User: The target is a TfoX N-terminal domain-containing protein from Bacteroidota: MTKAEEFFIQLTSEIPEVERGKMFGSLCMKTPNGKSAAMFWKDNIVVKLSKELSEEALSLEGTKLFEPMEGKPMKEWVQIPFKHKDKWKKFAIISVASVQILKKKVQGKKKK

The starting nanobody, numbered sequentially like the target: EVQLVESGGGLVQAGGSLRLSCVASGITLKNNVLAWYRQPPGNERDWVATIYEDITAYADSVKGRFTVSRDNAKNTLYLQMNSLEPEDTATYYCWDAKYNIWGQGTLVTVSS

Predicted structure:
Amino acid sequence: MTKAEEFFIQLTSEIPEVERGKMFGSLCMKTPNGKSAAMFWKDNIVVKLSKELSEEALSLEGTKLFEPMEGKPMKEWVQIPFKHKDKWKKFAIISVASVQILKKKVQGKKKK
Amino acid sequence: EVQLVESGGGLVQAGGSLRLSCVASGITLKNNVLAWYRQPPGNERDWVATIYEDITAYADSVKGRFTVSRDNAKNTLYLQMNSLEPEDTATYYCWDAKYNIWGQGTLVTVSS
């Protein structure tokens, strides 16, 4: 287990409303809706961000769009290296909000 | 009954300020990921700001002008909006990630 993986596990315990899960055989943070807000990938965190926040994150050295399949980057999913671990908690918390919202505009009626 | 109730919206001239409140009942906001969203007329609901503990994040369009805060004793989330522009005209909603619930919204109209 790398230091990055240990940090990700610790971080998962510090963020409210997320549970540990698996995505692509990797550790992830699941929201109450069962969606993944963050994933651990090759010593990076992968998070879902709005366009504006994706641009902020992509300015960090080594940060790129998540591309699990060659030539198929996933829009709004950003891969952030462990060297920027100071920002992982912030982006993971923001991703919780992002993941809950994009699906829910159709389903929001059931919440109330 | 679990509710979030926004208030503080209204008509304001460009350059003005407003403070929105979101009061929770039936749940406690402390230690939850909380956010403000807005829906401009005829458009999709857009993310505005998120707060968890002392971590805050803002959409680029409001950064430096809006401040999100929370008063745990009053079980209330706030959005301080300064230097308002006509483009800020929208219905503003608060959201609690833990319970995945929304308020009814409060209308902000910014006139030139």
């Amino acid at each position: 287990m790398t230091k990055a993986e240990e940090f990700f596990i610790q971080l998962t315990s510090e963020i409210p409303e997320v549970e540990r899960g698996k995505m692509f055989g990797s550790l992830c943070m699941k929201t109450p809706n069962g969606k993944s807000a963050a994933m651990f990938w090759k010593d990076n965190i992968v998070v879902k961000l709005s366009k504006e926040l994706s641009e902020e994150a992509l300015s960090l050295e080594g940060t790129k769009l998540f591309e699990p399949m060659e030539g198929k980057p996933m829009k709004e999913w950003v891969q952030i290296p462990f060297k920027h671990k100071d920002k992982w908690k912030k982006f993971a918390i923001i991703s919780v909000a992002s993941v809950q919202i994009l699906k829910k505009k159709v389903q929001g009626k059931k919440k109330k | 009954e679990v509710q979030l109730v926004e208030s503080g919206g209204g008509l304001v001239q460009a350059g003005g300020s407003l403070r929105l409140s979101c009061v929770a009942s039936g749940i406690t906001l402390k230690n939850n990921v909380l956010a403000w969203y807005r829906q401009p007329p005829g458009n999709e609901r857009d993310w505005v700001a998120t707060i968890y503990e002392d971590i805050t994040a803002y959409a680029d369009s409001v950064k430096g002008r809006f401040t999100v805060s929370r008063d745990n004793a009053k079980n209330t989330l706030y959005l301080q909006m300064n230097s308002l522009e006509p483009e800020d005209t929208a219905t503003y909603y608060c959201w609690d990630a833990k319970y995945n619930i929304w308020g009814q919204g409060t209308l902000v109209t910014v006139s030139s």

Model: All structures and binding effects here are computed, not measured.

User: What do the binder mutations Y52→W/I101→L do?

Model: Y52 hydrogen-bonds to the target's E14 backbone and rests against its P16 and I93; binder I101 makes no lasting contact. Predicted binding is weaker. No reliable pose emerges, though tryptophan may be too bulky here. The starting design remains the running best.

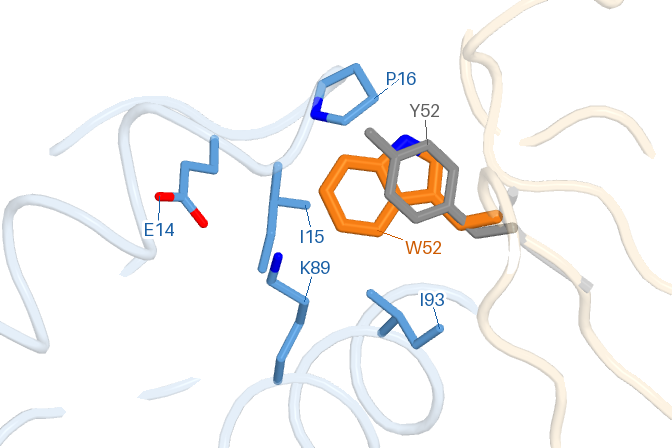
Y52→W near target E14, P16 and I93, with the old side chain gray, the new one orange and target residues blue. In every panel, a dashed line is a polar contact in that particular model; the text follows the consensus of the predictions, so the two can differ.

User: What about V33→I/A97→N?

Model: V33 contacts target I93, while binder A97 grazes target E17 and V96. The pair is predicted to stabilize the complex greatly and becomes the running best. I33 reaches target P16, I93 and V96, and N97 hydrogen-bonds to the P16 backbone. Fuller hydrophobic packing and the new bond may both contribute.

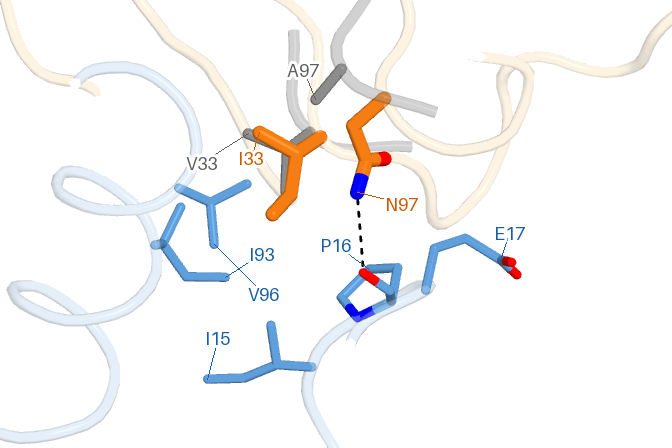
V33→I/A97→N near target P16, I93 and V96.

User: And W95→N/N97→K?

Model: W95 lies against target V96, A97 and Q100, and N97 holds that backbone bond. This variant ranks far lower and is dropped. It has no dependable pose, so the cause is uncertain.

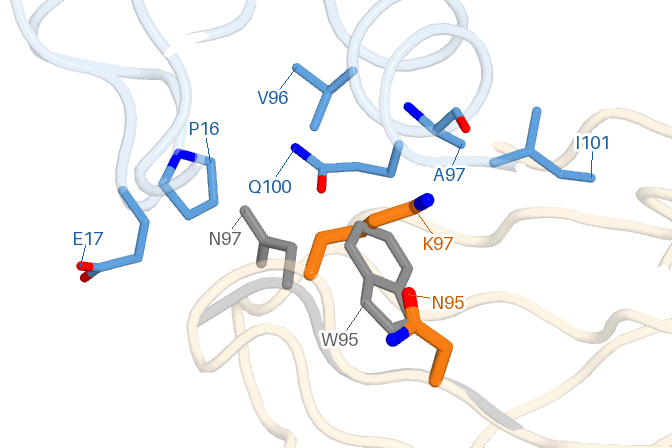
W95→N/N97→K, overlaid on the earlier pose, near target P16, A97 and Q100.

User: How does T50→I/Y52→F fare?

Model: T50 skims target I93 and A97; Y52 bonds to the target's E14 backbone. Predicted binding is stronger, making this the running best. I50 meets target I94 and A97, while F52 gives up the bond and sits against target P16, K89 and I93. N97 also gains a backbone bond to target Q100. Shedding two hydroxyls probably suits this largely nonpolar surface.

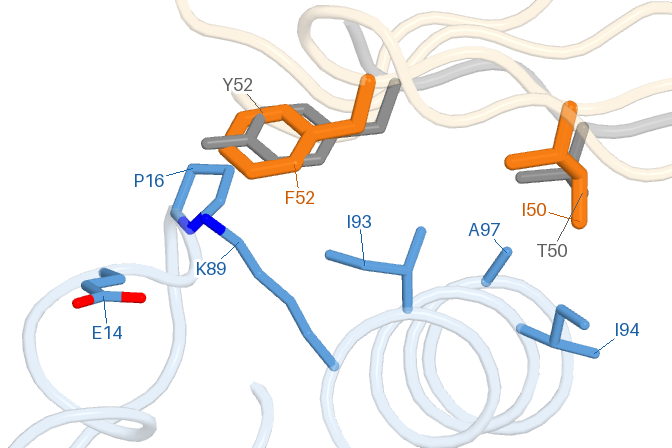
T50→I/Y52→F near target P16, I93, I94 and A97.

User: What happens with I33→V/F52→L?

Model: Both original residues touch target P16 and I93, with I33 also reaching V96 and F52 reaching K89. The mutations are predicted to destabilize the complex severely and are discarded. The pose is unreliable, but shrinking both side chains may leave this patch poorly covered.

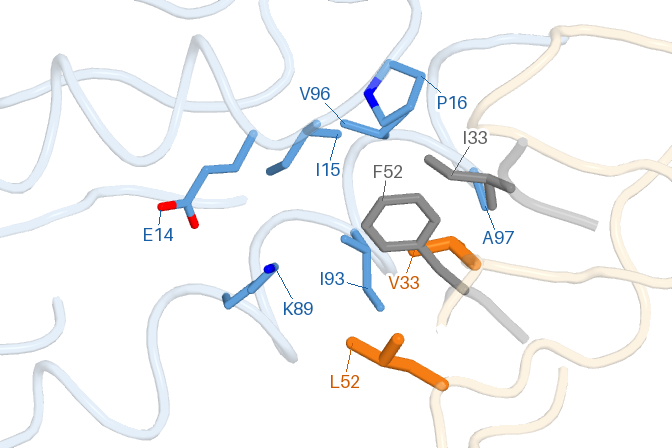
I33→V/F52→L near target P16, I93 and V96.

User: And K98→N/N100→Y?

Model: K98 leans on target E17; N100 brushes target Q100 and I101. Predicted binding is much weaker, so neither is kept. N98 still touches E17, Y100 makes little contact, and N97 loses its bond to target Q100. Removing a positive charge beside the glutamate may be part of the cost.

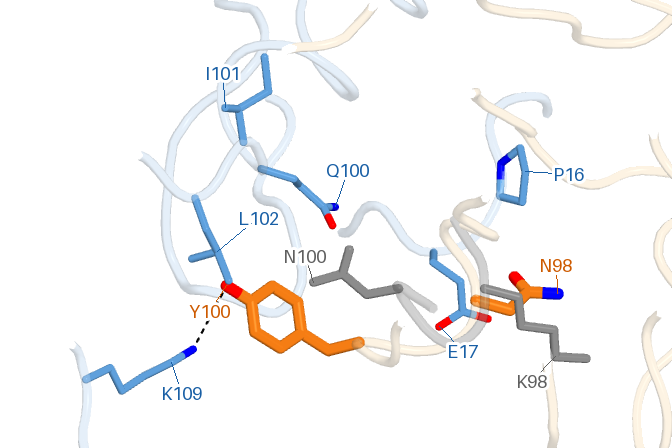
K98→N/N100→Y near target E17 and Q100.

User: What about F52→Y/N100→H?

Model: F52 covers target P16, K89 and I93, while N100 is only lightly engaged. The result ranks far below the running best. Y52 regains the bond to target E14, and H100 touches target P32 and bonds to Q100. However, N97 loses its own Q100 bond, so the new bonds may come at the expense of CDR3's fit.

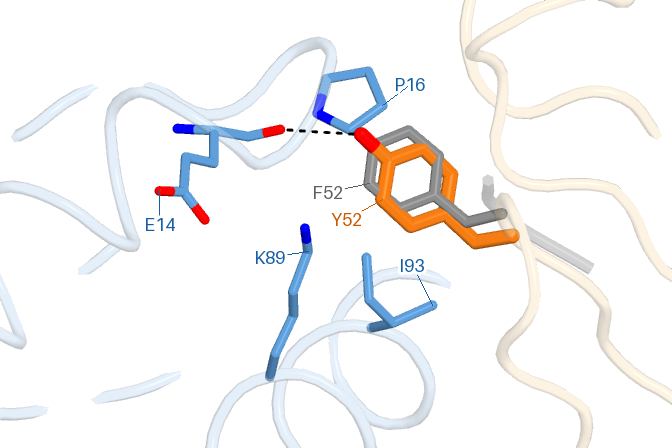
F52→Y near target E14, P16 and I93.

User: How about K30→R/E53→G?

Model: K30 has no persistent contact, whereas E53 forms a salt bridge with target K89. This pair ranks lower and is set aside. Neither new residue holds onto the target, making the lost charge pairing the likeliest cause.

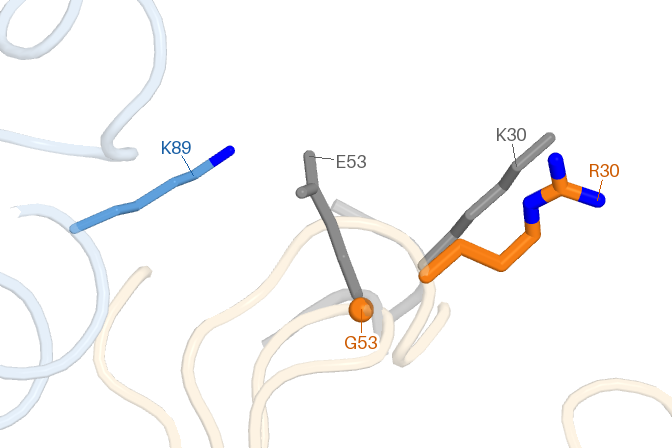
K30→R/E53→G with target K89.

User: What does W95→Q/K98→R do?

Model: W95 contacts target A97, Q100 and I101, and K98 contacts target E17. The combination is predicted to stabilize the complex and becomes the running best. The pose shifts, leaving Q95 just grazing target I101. R98 makes backbone hydrogen bonds with target E17 and Q100, while I33 and N97 also bond to E17. This network plausibly outweighs the lost tryptophan packing, though neither mutation is isolated.

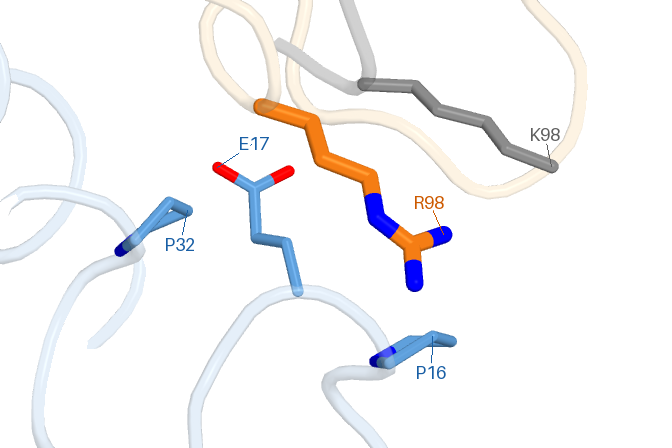
K98→R near target P16, E17 and P32.

User: And Y99→L/N100→Q?

Model: Both original residues lightly touch target Q100, and N100 also skims target I101. Predicted binding is far weaker, and the pair is dropped. The new residues make little or no contact, and the binder shifts, losing the bonds from I33 to target E17 and N97 to target Q100. These positions may support the loop's shape.

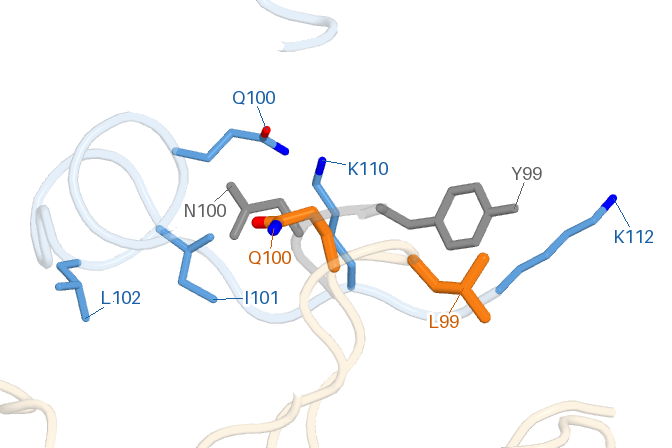
Y99→L/N100→Q near target Q100 and I101.

User: What about N97→D/R98→G?

Model: N97 and R98 each hydrogen-bond to target E17 and Q100. Replacing them is predicted to destabilize the complex heavily, so both stay. No trustworthy pose results; aspartate may repel E17, and glycine may loosen the loop.

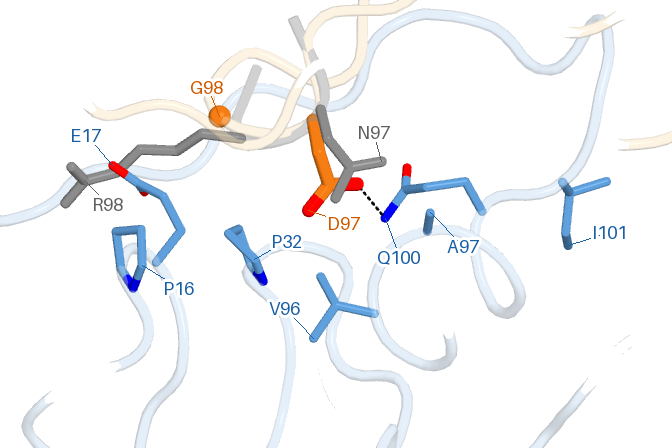
N97→D/R98→G near target E17 and Q100.

User: How does I33→L/A59→M fare?

Model: I33 bonds to target E17 and nestles against I93 and V96; A59 grazes target E52. The variant ranks lower and is not kept. In a shifted pose, L33 touches target P16, I93 and V96, M59 has no stable contact, and both positions 33 and 97 lose their E17 bonds. Leucine's different branching may be responsible.

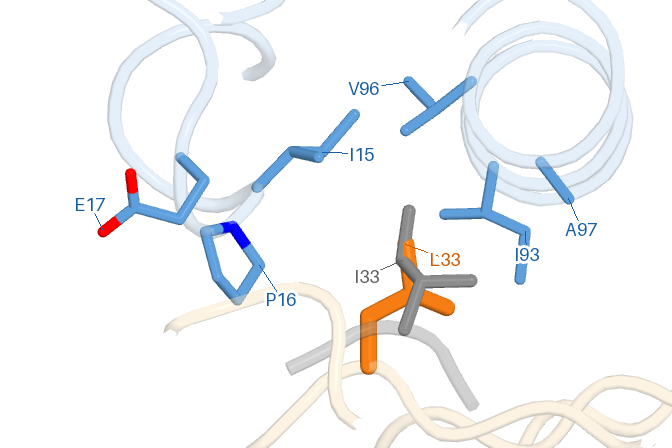
I33→L near target P16, E17, I93 and V96.

User: And F52→L/N100→D?

Model: F52 sits against target P16, K89 and I93, with N100 at the fringe of target Q100 and I101. Predicted binding is much weaker, leaving the running best unchanged. As with the earlier L52 variant, the pose is unreliable. Leucine may fit poorly, but it never appears alone.

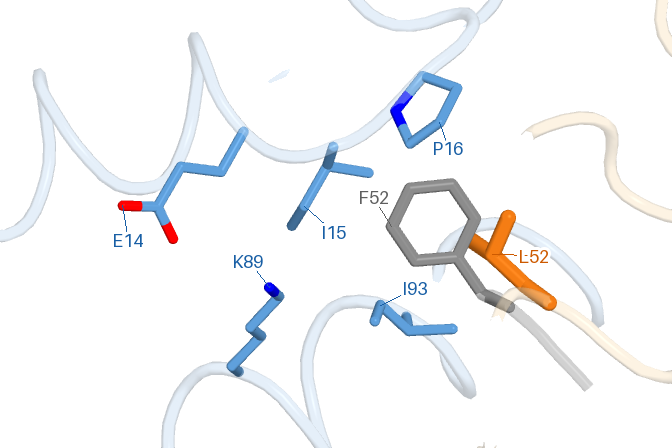
F52→L near target P16, K89 and I93.

User: What happens with N31→G/R98→L?

Model: N31 brushes target P16, while R98 bonds to target E17 and Q100. This ranks far lower and is discarded. G31 still brushes P16, and L98 touches P16 and E17 without those bonds. I33 also loses its hold on E17. A nonpolar side chain seems a poor partner for this glutamate.

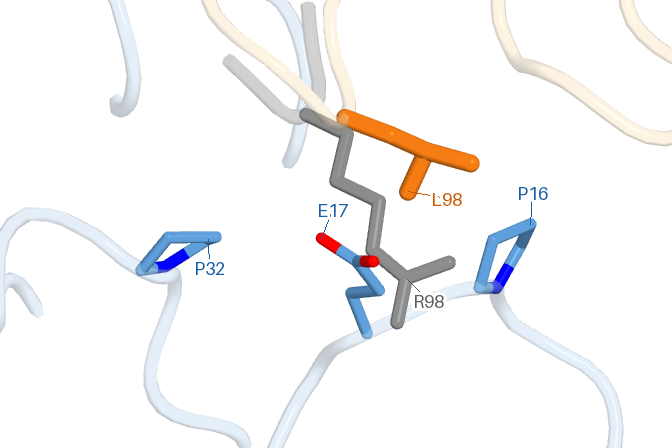
R98→L near target P16, E17 and P32.

User: What about I33→L/R98→K?

Model: Both original residues contact target E17 and make backbone bonds with it. The pair is predicted to destabilize the complex strongly and is dropped. The binder shifts: L33 touches target P16 and I93, K98 scarcely reaches E17, and N97 loses its bonds. Keeping the positive charge apparently cannot preserve the network, at least alongside L33.

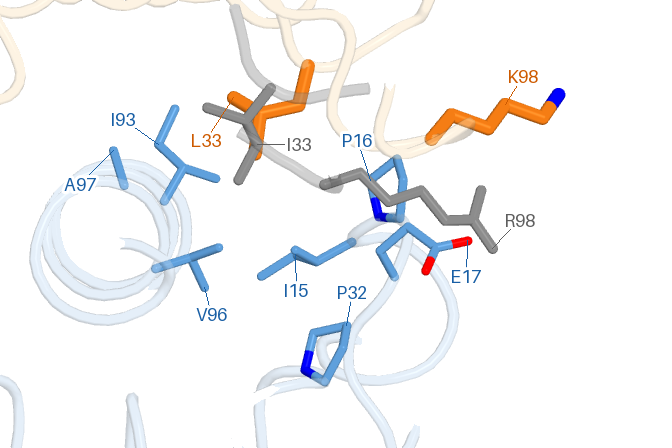
I33→L/R98→K near target P16, E17 and I93.

User: And F52→A/A57→V?

Model: F52 contacts target P16, K89 and I93, and A57 contacts target I94. Predicted binding is weaker, so the running best stands. A52 still touches P16 and I93, and V57 adds target K90, but the pose moves and E53 loses its salt bridge to K89. The ring may help position the binder, although the contacts do not explain why this variant suffers less than those with L52.

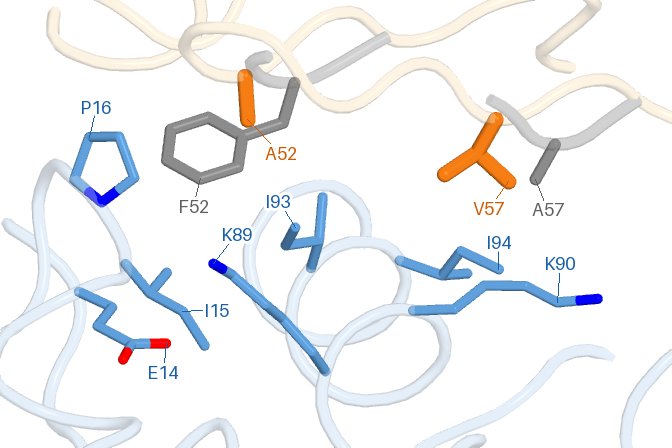
F52→A/A57→V near target P16, K89, I93 and I94.

User: Which design is best overall?

Model: The one carrying V33→I/T50→I/Y52→F/W95→Q/A97→N/K98→R ranks far higher than the start and has a confidently predicted interface.

Its sequence: EVQLVESGGGLVQAGGSLRLSCVASGITLKNNILAWYRQPPGNERDWVAIIFEDITAYADSVKGRFTVSRDNAKNTLYLQMNSLEPEDTATYYCQDNRYNIWGQGTLVTVSS

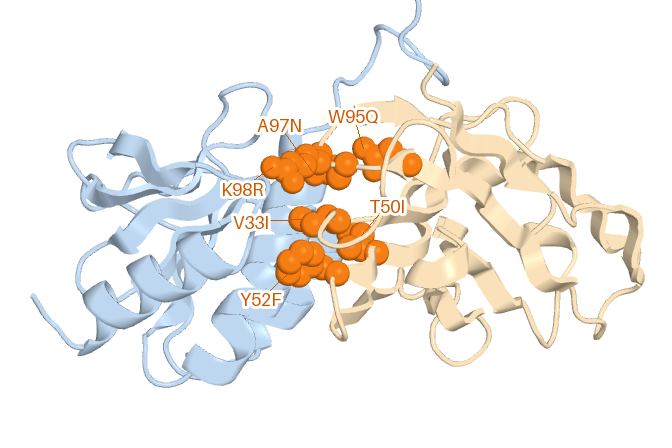
The final complex, with the target pale blue, the binder pale orange and side chains that differ from the start as orange spheres.

User: What does this target want from a binder?

Model: The predictions favor hydrophobic cover for the target's P16, I93, I94, V96 and A97, supplied by isoleucines at binder positions 33 and 50, phenylalanine at 52 and alanine at 57. They also favor hydrogen bonds to target E17 and Q100 from binder N97 and R98, many involving backbone atoms. Complementary charges complete the interface, with binder E53 facing target K89 and binder K63 facing target E56.

Because the mutations come in pairs, individual preferences are inferences. Still, the predictions argue against leucine at binder position 33, replacing F52 or R98, removing the acid at 53, or putting a charge at 97. They also favor leaving binder N100 alone: despite its slight contact, every variant that changes it ranks far lower.